Engineer: The site on CheB, a chemotaxis methylesterase from an Omnitrophica bacterium, mixes a strand edge, greasy helical surface and charged side chains. How does a nanobody satisfy all three?

Target: MMIKKILVIDDDATSVHLMQARLKEKGFEVIVANDGDVGLEKASVINPDLIILDVEMPRMNGYTFMTALKKDEKLKSTRVIVLTSNKDTAPIFARKGIKVYLIKPVDFDKLFEAIDMMSQLS

Starting nanobody: QVQLQESGGGLVQAGGSLRLSCAASGRTYGDYMMGWFRQAPGTEREFVAAINREDGTAYYADSVKGRFTISIDKAKNTVYLQMNSLKPEDTAVYYCAAEYRSGGLYIWGYWGQGTQVTVSS

Predicted starting complex, target first:
Amino acid sequence: MMIKKILVIDDDATSVHLMQARLKEKGFEVIVANDGDVGLEKASVINPDLIILDVEMPRMNGYTFMTALKKDEKLKSTRVIVLTSNKDTAPIFARKGIKVYLIKPVDFDKLFEAIDMMSQLS
Amino acid sequence: QVQLQESGGGLVQAGGSLRLSCAASGRTYGDYMMGWFRQAPGTEREFVAAINREDGTAYYADSVKGRFTISIDKAKNTVYLQMNSLKPEDTAVYYCAAEYRSGGLYIWGYWGQGTQVTVSS
Repeated sequence: MMIKKILVIDDDATSVHLMQARLKEKGFEVIVANDGDVGLEKASVINPDLIILDVEMPRMNGYTFMTALKKDEKLKSTRVIVLTSNKDTAPIFARKGIKVYLIKPVDFDKLFEAIDMMSQLS
Repeated sequence: QVQLQESGGGLVQAGGSLRLSCAASGRTYGDYMMGWFRQAPGTEREFVAAINREDGTAYYADSVKGRFTISIDKAKNTVYLQMNSLKPEDTAVYYCAAEYRSGGLYIWGYWGQGTQVTVSS
């Protein structure tokens, strides 16, 4: 699967701007959302190849977002990378089908490694 | 390269028990997860259970909670899944999994070949 269009969902404007800039430098089309409700609406419209999801958001948190995503027949197979500051949340997200996590603060070399690995998965 | 080898699968009547084992080789010890996933025909792999190797904290899917117990022998780098009160819906290929860890990147990236569990009614 070729990844071209990435949706970044994170409520921290500084983190979003940095993420967007770094991903655009690598040639990705980047769409941003500042909460899970907006993120889900945008995902339905743009059909991203990958979602990068900060699970620690105040309104619609990442756990709720994943539940809604998996109920949508069109979006349930969308690949997701989770960003979290808490490595102990991995099993919670495994219950939602998430297999790839990046521990904050984000190391962009590791993020690009993760994206490359996701591109190679069938 | 980390290698995972499952054993203990088989055919069992409903209400019965099985114990799955997963031996890991080539892994360094740390605060990462090992666990079990399962896949029935025509479905995606689904989470069953995981255990934090450092502190022994266990996590379970709702469908198996109270029936399955995950445990670890840290010295042997082996994870066990005790499956009790088995139901036909537990029929699946069971995969052992371990985290690939690279700096802050965590992936369920090491997988065994799977062991078939079949629960007859």

Analyst: Every structure and outcome here is computed, not measured. Numbering runs sequentially along each chain, without an antibody scheme. Initially, the binder's CDR3 pairs with the target's strand from Lys99 to Ile103, while binder Met33, Phe47 and Tyr59 rest on a neighboring helix.

Engineer: What do D31N and Y106I do to binding?

Analyst: Nothing, by prediction, so the starting design stays. Binder position 31 loses its salt bridge to target Lys87. Ile106 also misses that lysine, but still packs against target Tyr101 and Ile103 and keeps the backbone hydrogen bond to Tyr101. The Lys87 contacts seem dispensable.

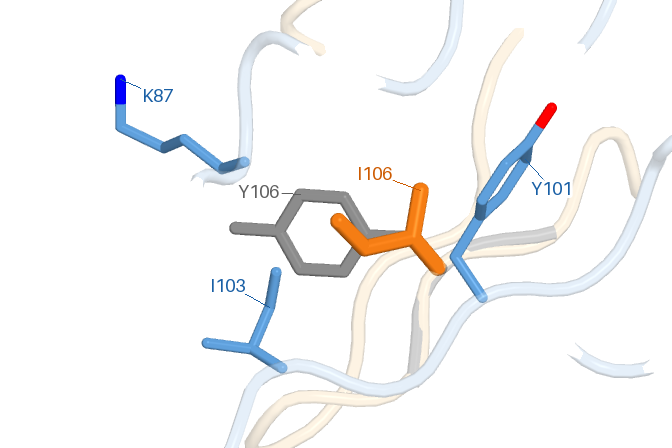
Y106I near target Lys87, Tyr101 and Ile103, with the old side chain gray, the new one orange and target residues blue. Only one of the repeated predictions is pictured each time, with dashes for its possible hydrogen bonds; the description keeps to bonds found in a majority of the models.

Engineer: Is the target held less tightly after Y106W?

Analyst: No, more tightly in the model, and this becomes the current lead. Trp106 keeps the tyrosine's contacts and adds target Ala90, probably because its larger ring covers more nonpolar surface.

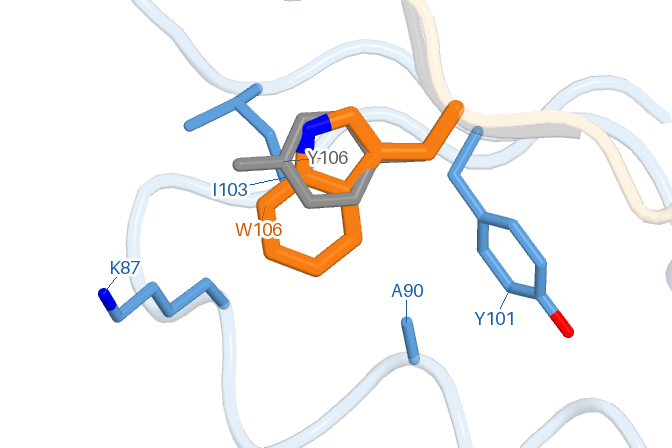
Y106W with target Lys87, Ala90, Tyr101 and Ile103.

Engineer: Good or bad for binding: Y100P, S102L, G104L and I107M together?

Analyst: Very bad, with no reliable complex predicted, so they are dropped. In the lead, binder Tyr100 grazes target Glu113, Ser102 hydrogen-bonds to Lys110, Gly104 pairs with the Ile103 backbone, and Ile107 touches Val100 and Met117. Four simultaneous CDR3 mutations leave the cause open.

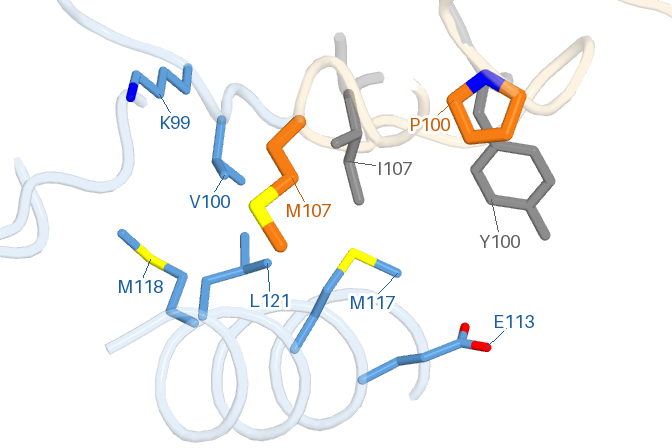
I107M and Y100P near target Val100, Glu113 and Met117.

Engineer: What is the verdict on L105I?

Analyst: Decline, a steep one by prediction, and the leucine stays. Binder Leu105 nestles among target Leu102, Lys110, Glu113 and Ala114, whereas the variant finds no dependable placement. Isoleucine is equally greasy but branches nearer the backbone, so shape probably matters here.

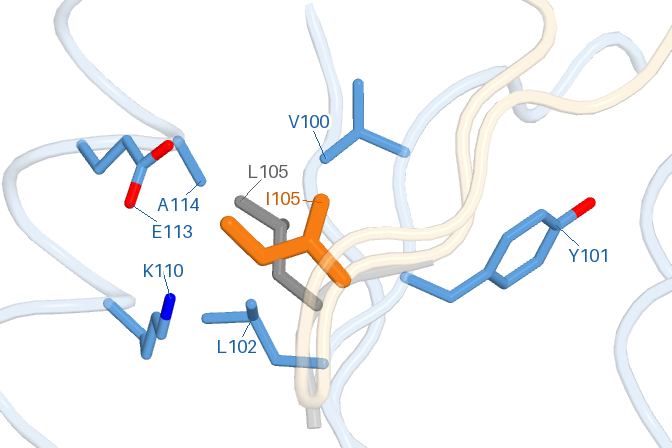
L105I among target Leu102, Lys110, Glu113 and Ala114.

Engineer: Do S102A and W106Q loosen the hold?

Analyst: Yes, greatly, in the prediction. No convincing complex forms, and the lead stands. Alanine lacks the hydroxyl that bonds to target Lys110, and glutamine replaces a broad ring on target Ala90, Tyr101 and Ile103 with a polar amide. Either could be responsible.

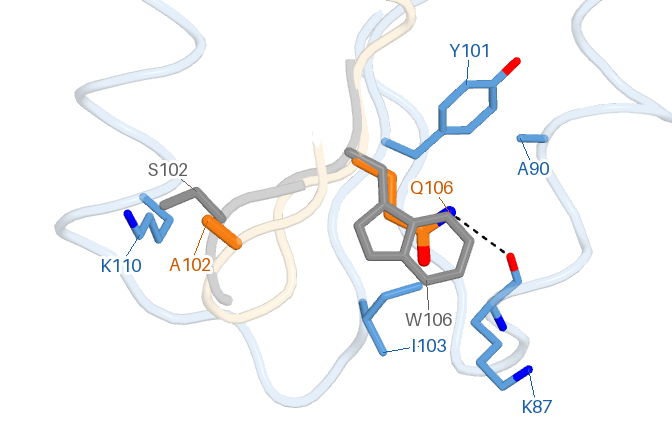
W106Q and S102A near target Tyr101, Ile103 and Lys110.

Engineer: Are M33V and G104I good or bad?

Analyst: Predicted to be very bad, and both are discarded. The binder's placement becomes uncertain. In the lead, its Met33 touches target Pro91 and its Gly104 bonds to the Ile103 backbone. A branched side chain might crowd that pairing, though this round cannot separate the mutations.

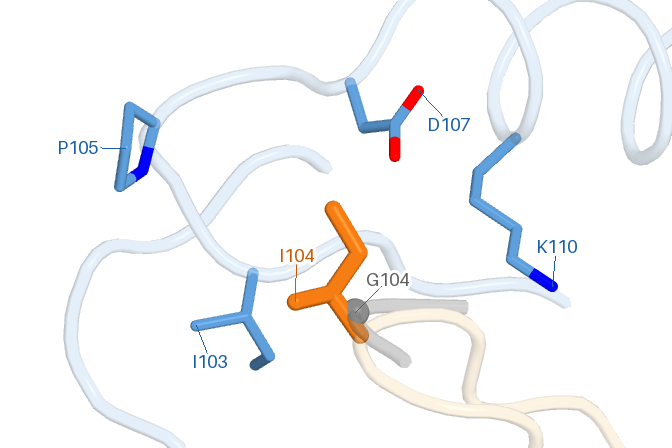
G104I near target Ile103, Pro105, Asp107 and Lys110.

Engineer: How would you sum up W108E?

Analyst: Decline. The predicted loss is large, with no trustworthy binding arrangement, so the tryptophan stays. Binder Trp108 pairs backbones with target Lys99 and packs against it. Glutamate might seem a natural partner for lysine, but charge apparently cannot replace the ring's packing.

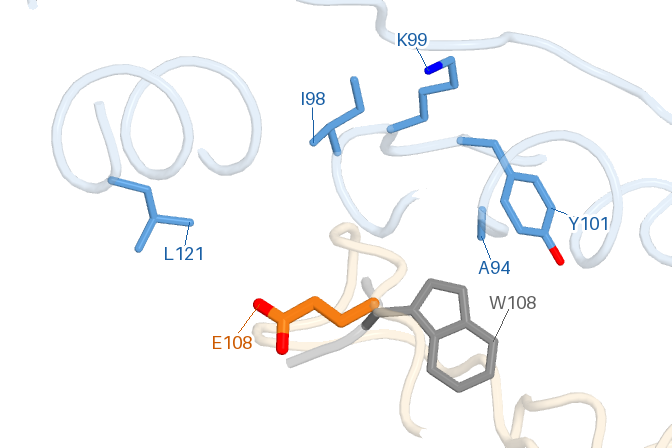
W108E near target Ala94, Ile98, Lys99 and Tyr101.

Engineer: Is binding weaker with G104V and I107R?

Analyst: Yes, the model has it far weaker and cannot settle on a complex, so neither is kept. Valine adds bulk where the binder meets target Ile103, while arginine brings charge to the position facing nonpolar Val100 and Met117. Both are plausible causes.

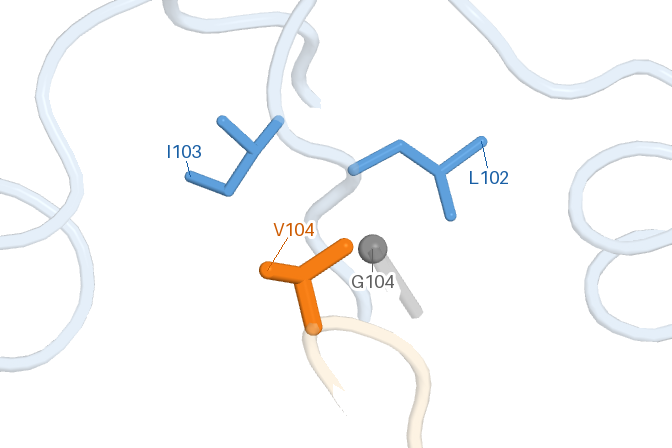
G104V beside target Leu102 and Ile103.

Engineer: Good or bad: Y59E with L105I?

Analyst: Very bad by prediction, again without a credible complex, and the lead is unchanged. Glutamate replaces the CDR2 ring lying on target Pro91, but L105I alone already causes such a loss, so we learn little about Y59E.

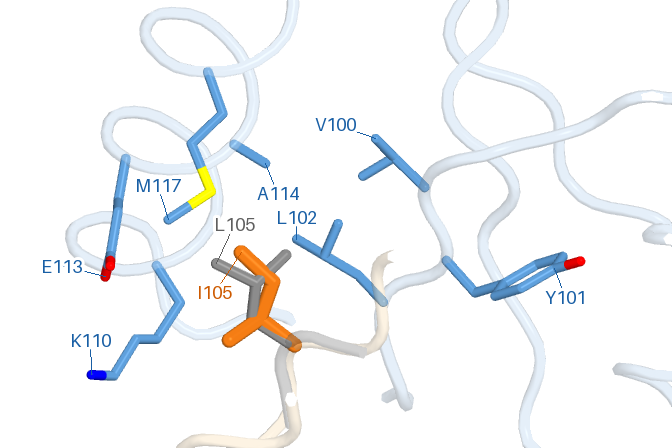
L105I with target Leu102, Lys110, Glu113, Ala114 and Met117.

Engineer: A verdict on I107M alone?

Analyst: Improvement, as computed, making it the current lead. Met107 touches target Val100 and Met117, as isoleucine does. Elsewhere, binder Tyr100 now packs on Glu113 and Met117 and framework Phe37 reaches Lys99, although Trp106 loses Ile103. The flexible, unbranched chain may let its neighbors settle better.

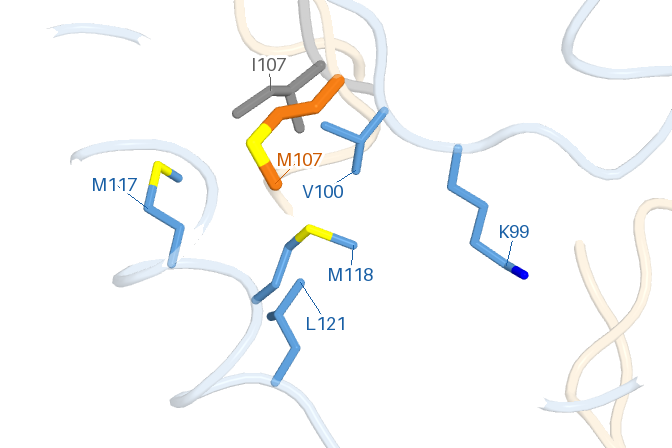
I107M near target Val100, Met117, Met118 and Leu121.

Engineer: Do Y100P and G104F weaken the grip?

Analyst: Yes, sharply in the model, which finds no reliable fit, so both are dropped. Proline removes the binder tyrosine that packs on target Met117 and now hydrogen-bonds to Glu113. Phenylalanine may obstruct the backbone pairing with target Ile103. Their effects are not separated.

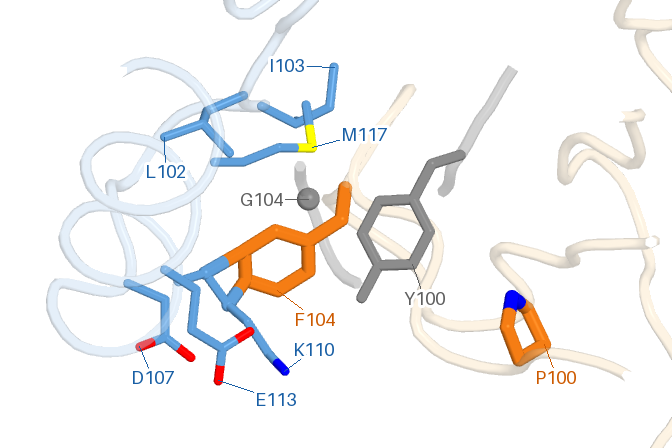
G104F and Y100P near target Ile103, Glu113 and Met117.

Engineer: Is Y59F good or bad?

Analyst: Neither, by prediction, and the lead keeps its tyrosine. Both rings pack on target Pro91, suggesting that the hydroxyl contributes little.

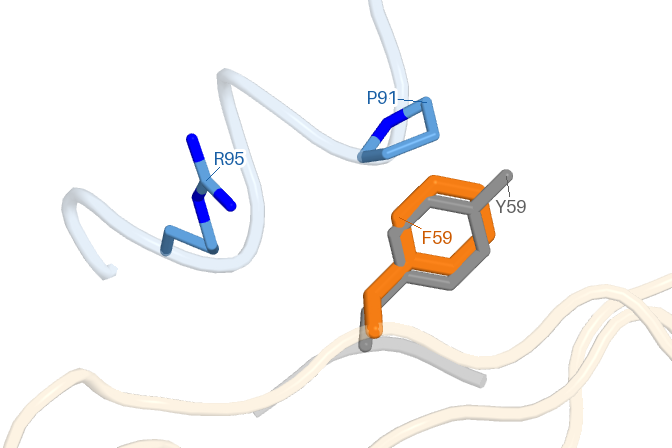
Y59F beside target Pro91 and Arg95.

Engineer: What is your word for Y59N with R101Q?

Analyst: Improvement, according to the model, and both enter the current lead. Binder Asn59 retains target Pro91 and also touches Arg95. Position 101 in CDR3 has no lasting contact before or after. Shedding its positive charge might help near a lysine-rich surface, but neither mutation can take sole credit.

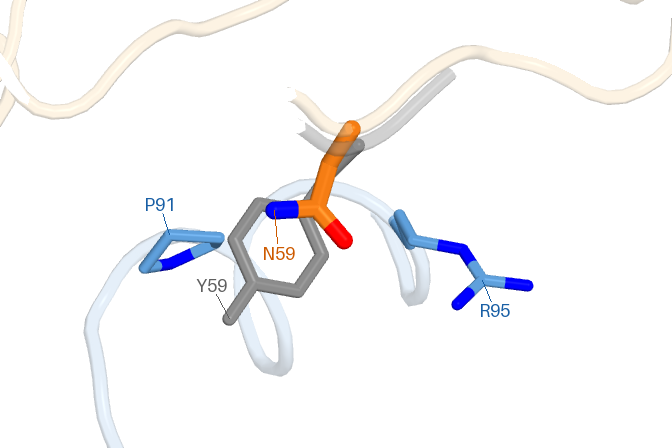
Y59N with target Pro91 and Arg95.

Engineer: Is the target bound less tightly after Y32F and D55S?

Analyst: No, more tightly by prediction, so both carry forward. These CDR1 and CDR2 positions make no consistent contact with the target in either form, so contacts do not explain the gain.

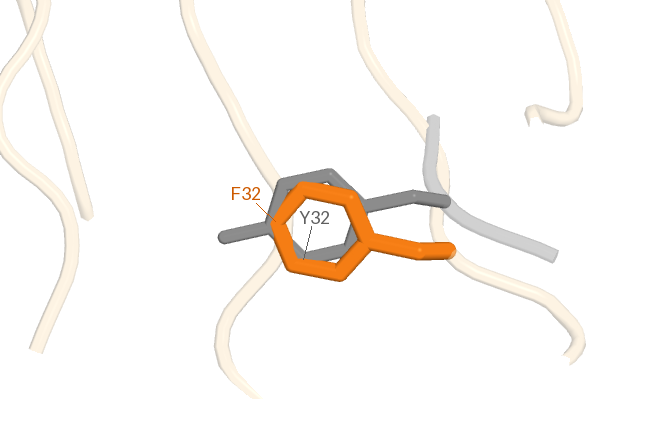
Y32F, with no target residue close enough to be drawn.

Engineer: Good or bad for binding: D31I, M33A, N59Y and E99L?

Analyst: Good, as modelled, and all four are kept. The binder shifts on the target. Its Ala33 gives up target Pro91, and Tyr59 sits on Ile92 and Phe93, where asparagine touched Pro91. Leu99 reaches Ile92, whereas the glutamate had no stable partner. Position 31 has none before or after.

Binder Phe32 also gains Ile92, Phe37 moves from Lys99 to Ala94, Phe47 moves from Ala94 to Phe93, and Arg45 loses a hydrogen bond with Lys99. Better cover of this greasy helix may explain the gain, though no mutation is isolated.

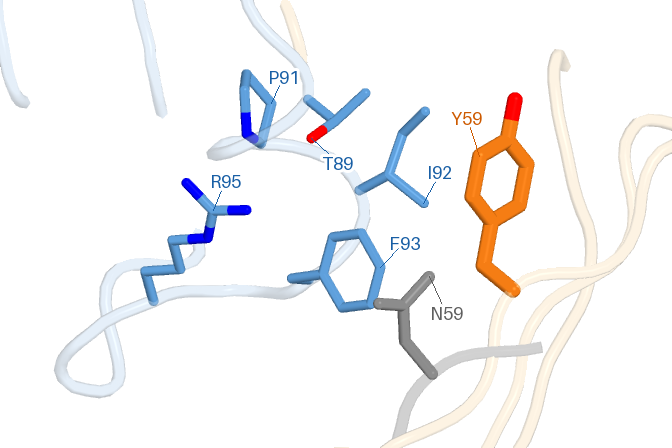
N59Y near target Pro91, Ile92, Phe93 and Arg95.

Engineer: Which design is best overall?

Analyst: That last one, with a confidently modelled interface and far better predicted binding than the start. It carries D31I, Y32F, M33A, D55S, E99L, R101Q, Y106W and I107M, with position 59 back to tyrosine.

Final nanobody: QVQLQESGGGLVQAGGSLRLSCAASGRTYGIFAMGWFRQAPGTEREFVAAINRESGTAYYADSVKGRFTISIDKAKNTVYLQMNSLKPEDTAVYYCAALYQSGGLWMWGYWGQGTQVTVSS

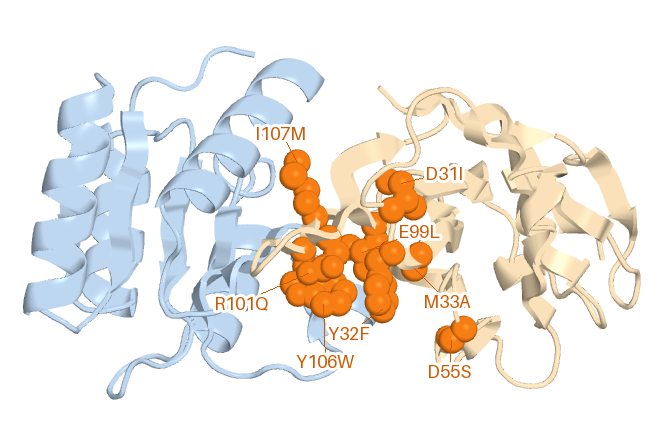
The final complex, with the target pale blue, the binder pale orange and side chains that differ from the start as orange spheres.

Engineer: What does this target want from a binder?

Analyst: The predictions favor a CDR3 whose positions 104, 106 and 108 pair backbones with target Ile103, Tyr101 and Lys99. Single mutations support leucine at binder position 105, tryptophan at 106 and 108, and methionine at 107 against target Val100 and Met117. Less directly, they favor binder Tyr100 and Ser102 for hydrogen bonds to target Glu113 and Lys110, and nonpolar cover for target Ile92 and Phe93 from binder Phe32, Phe47, Tyr59 and Leu99.

They disfavor isoleucine at binder position 105 and glutamate at 108. Replacing Gly104, or introducing Pro100, Gln106 or Arg107, also looks risky, although those mutations appear only in combinations.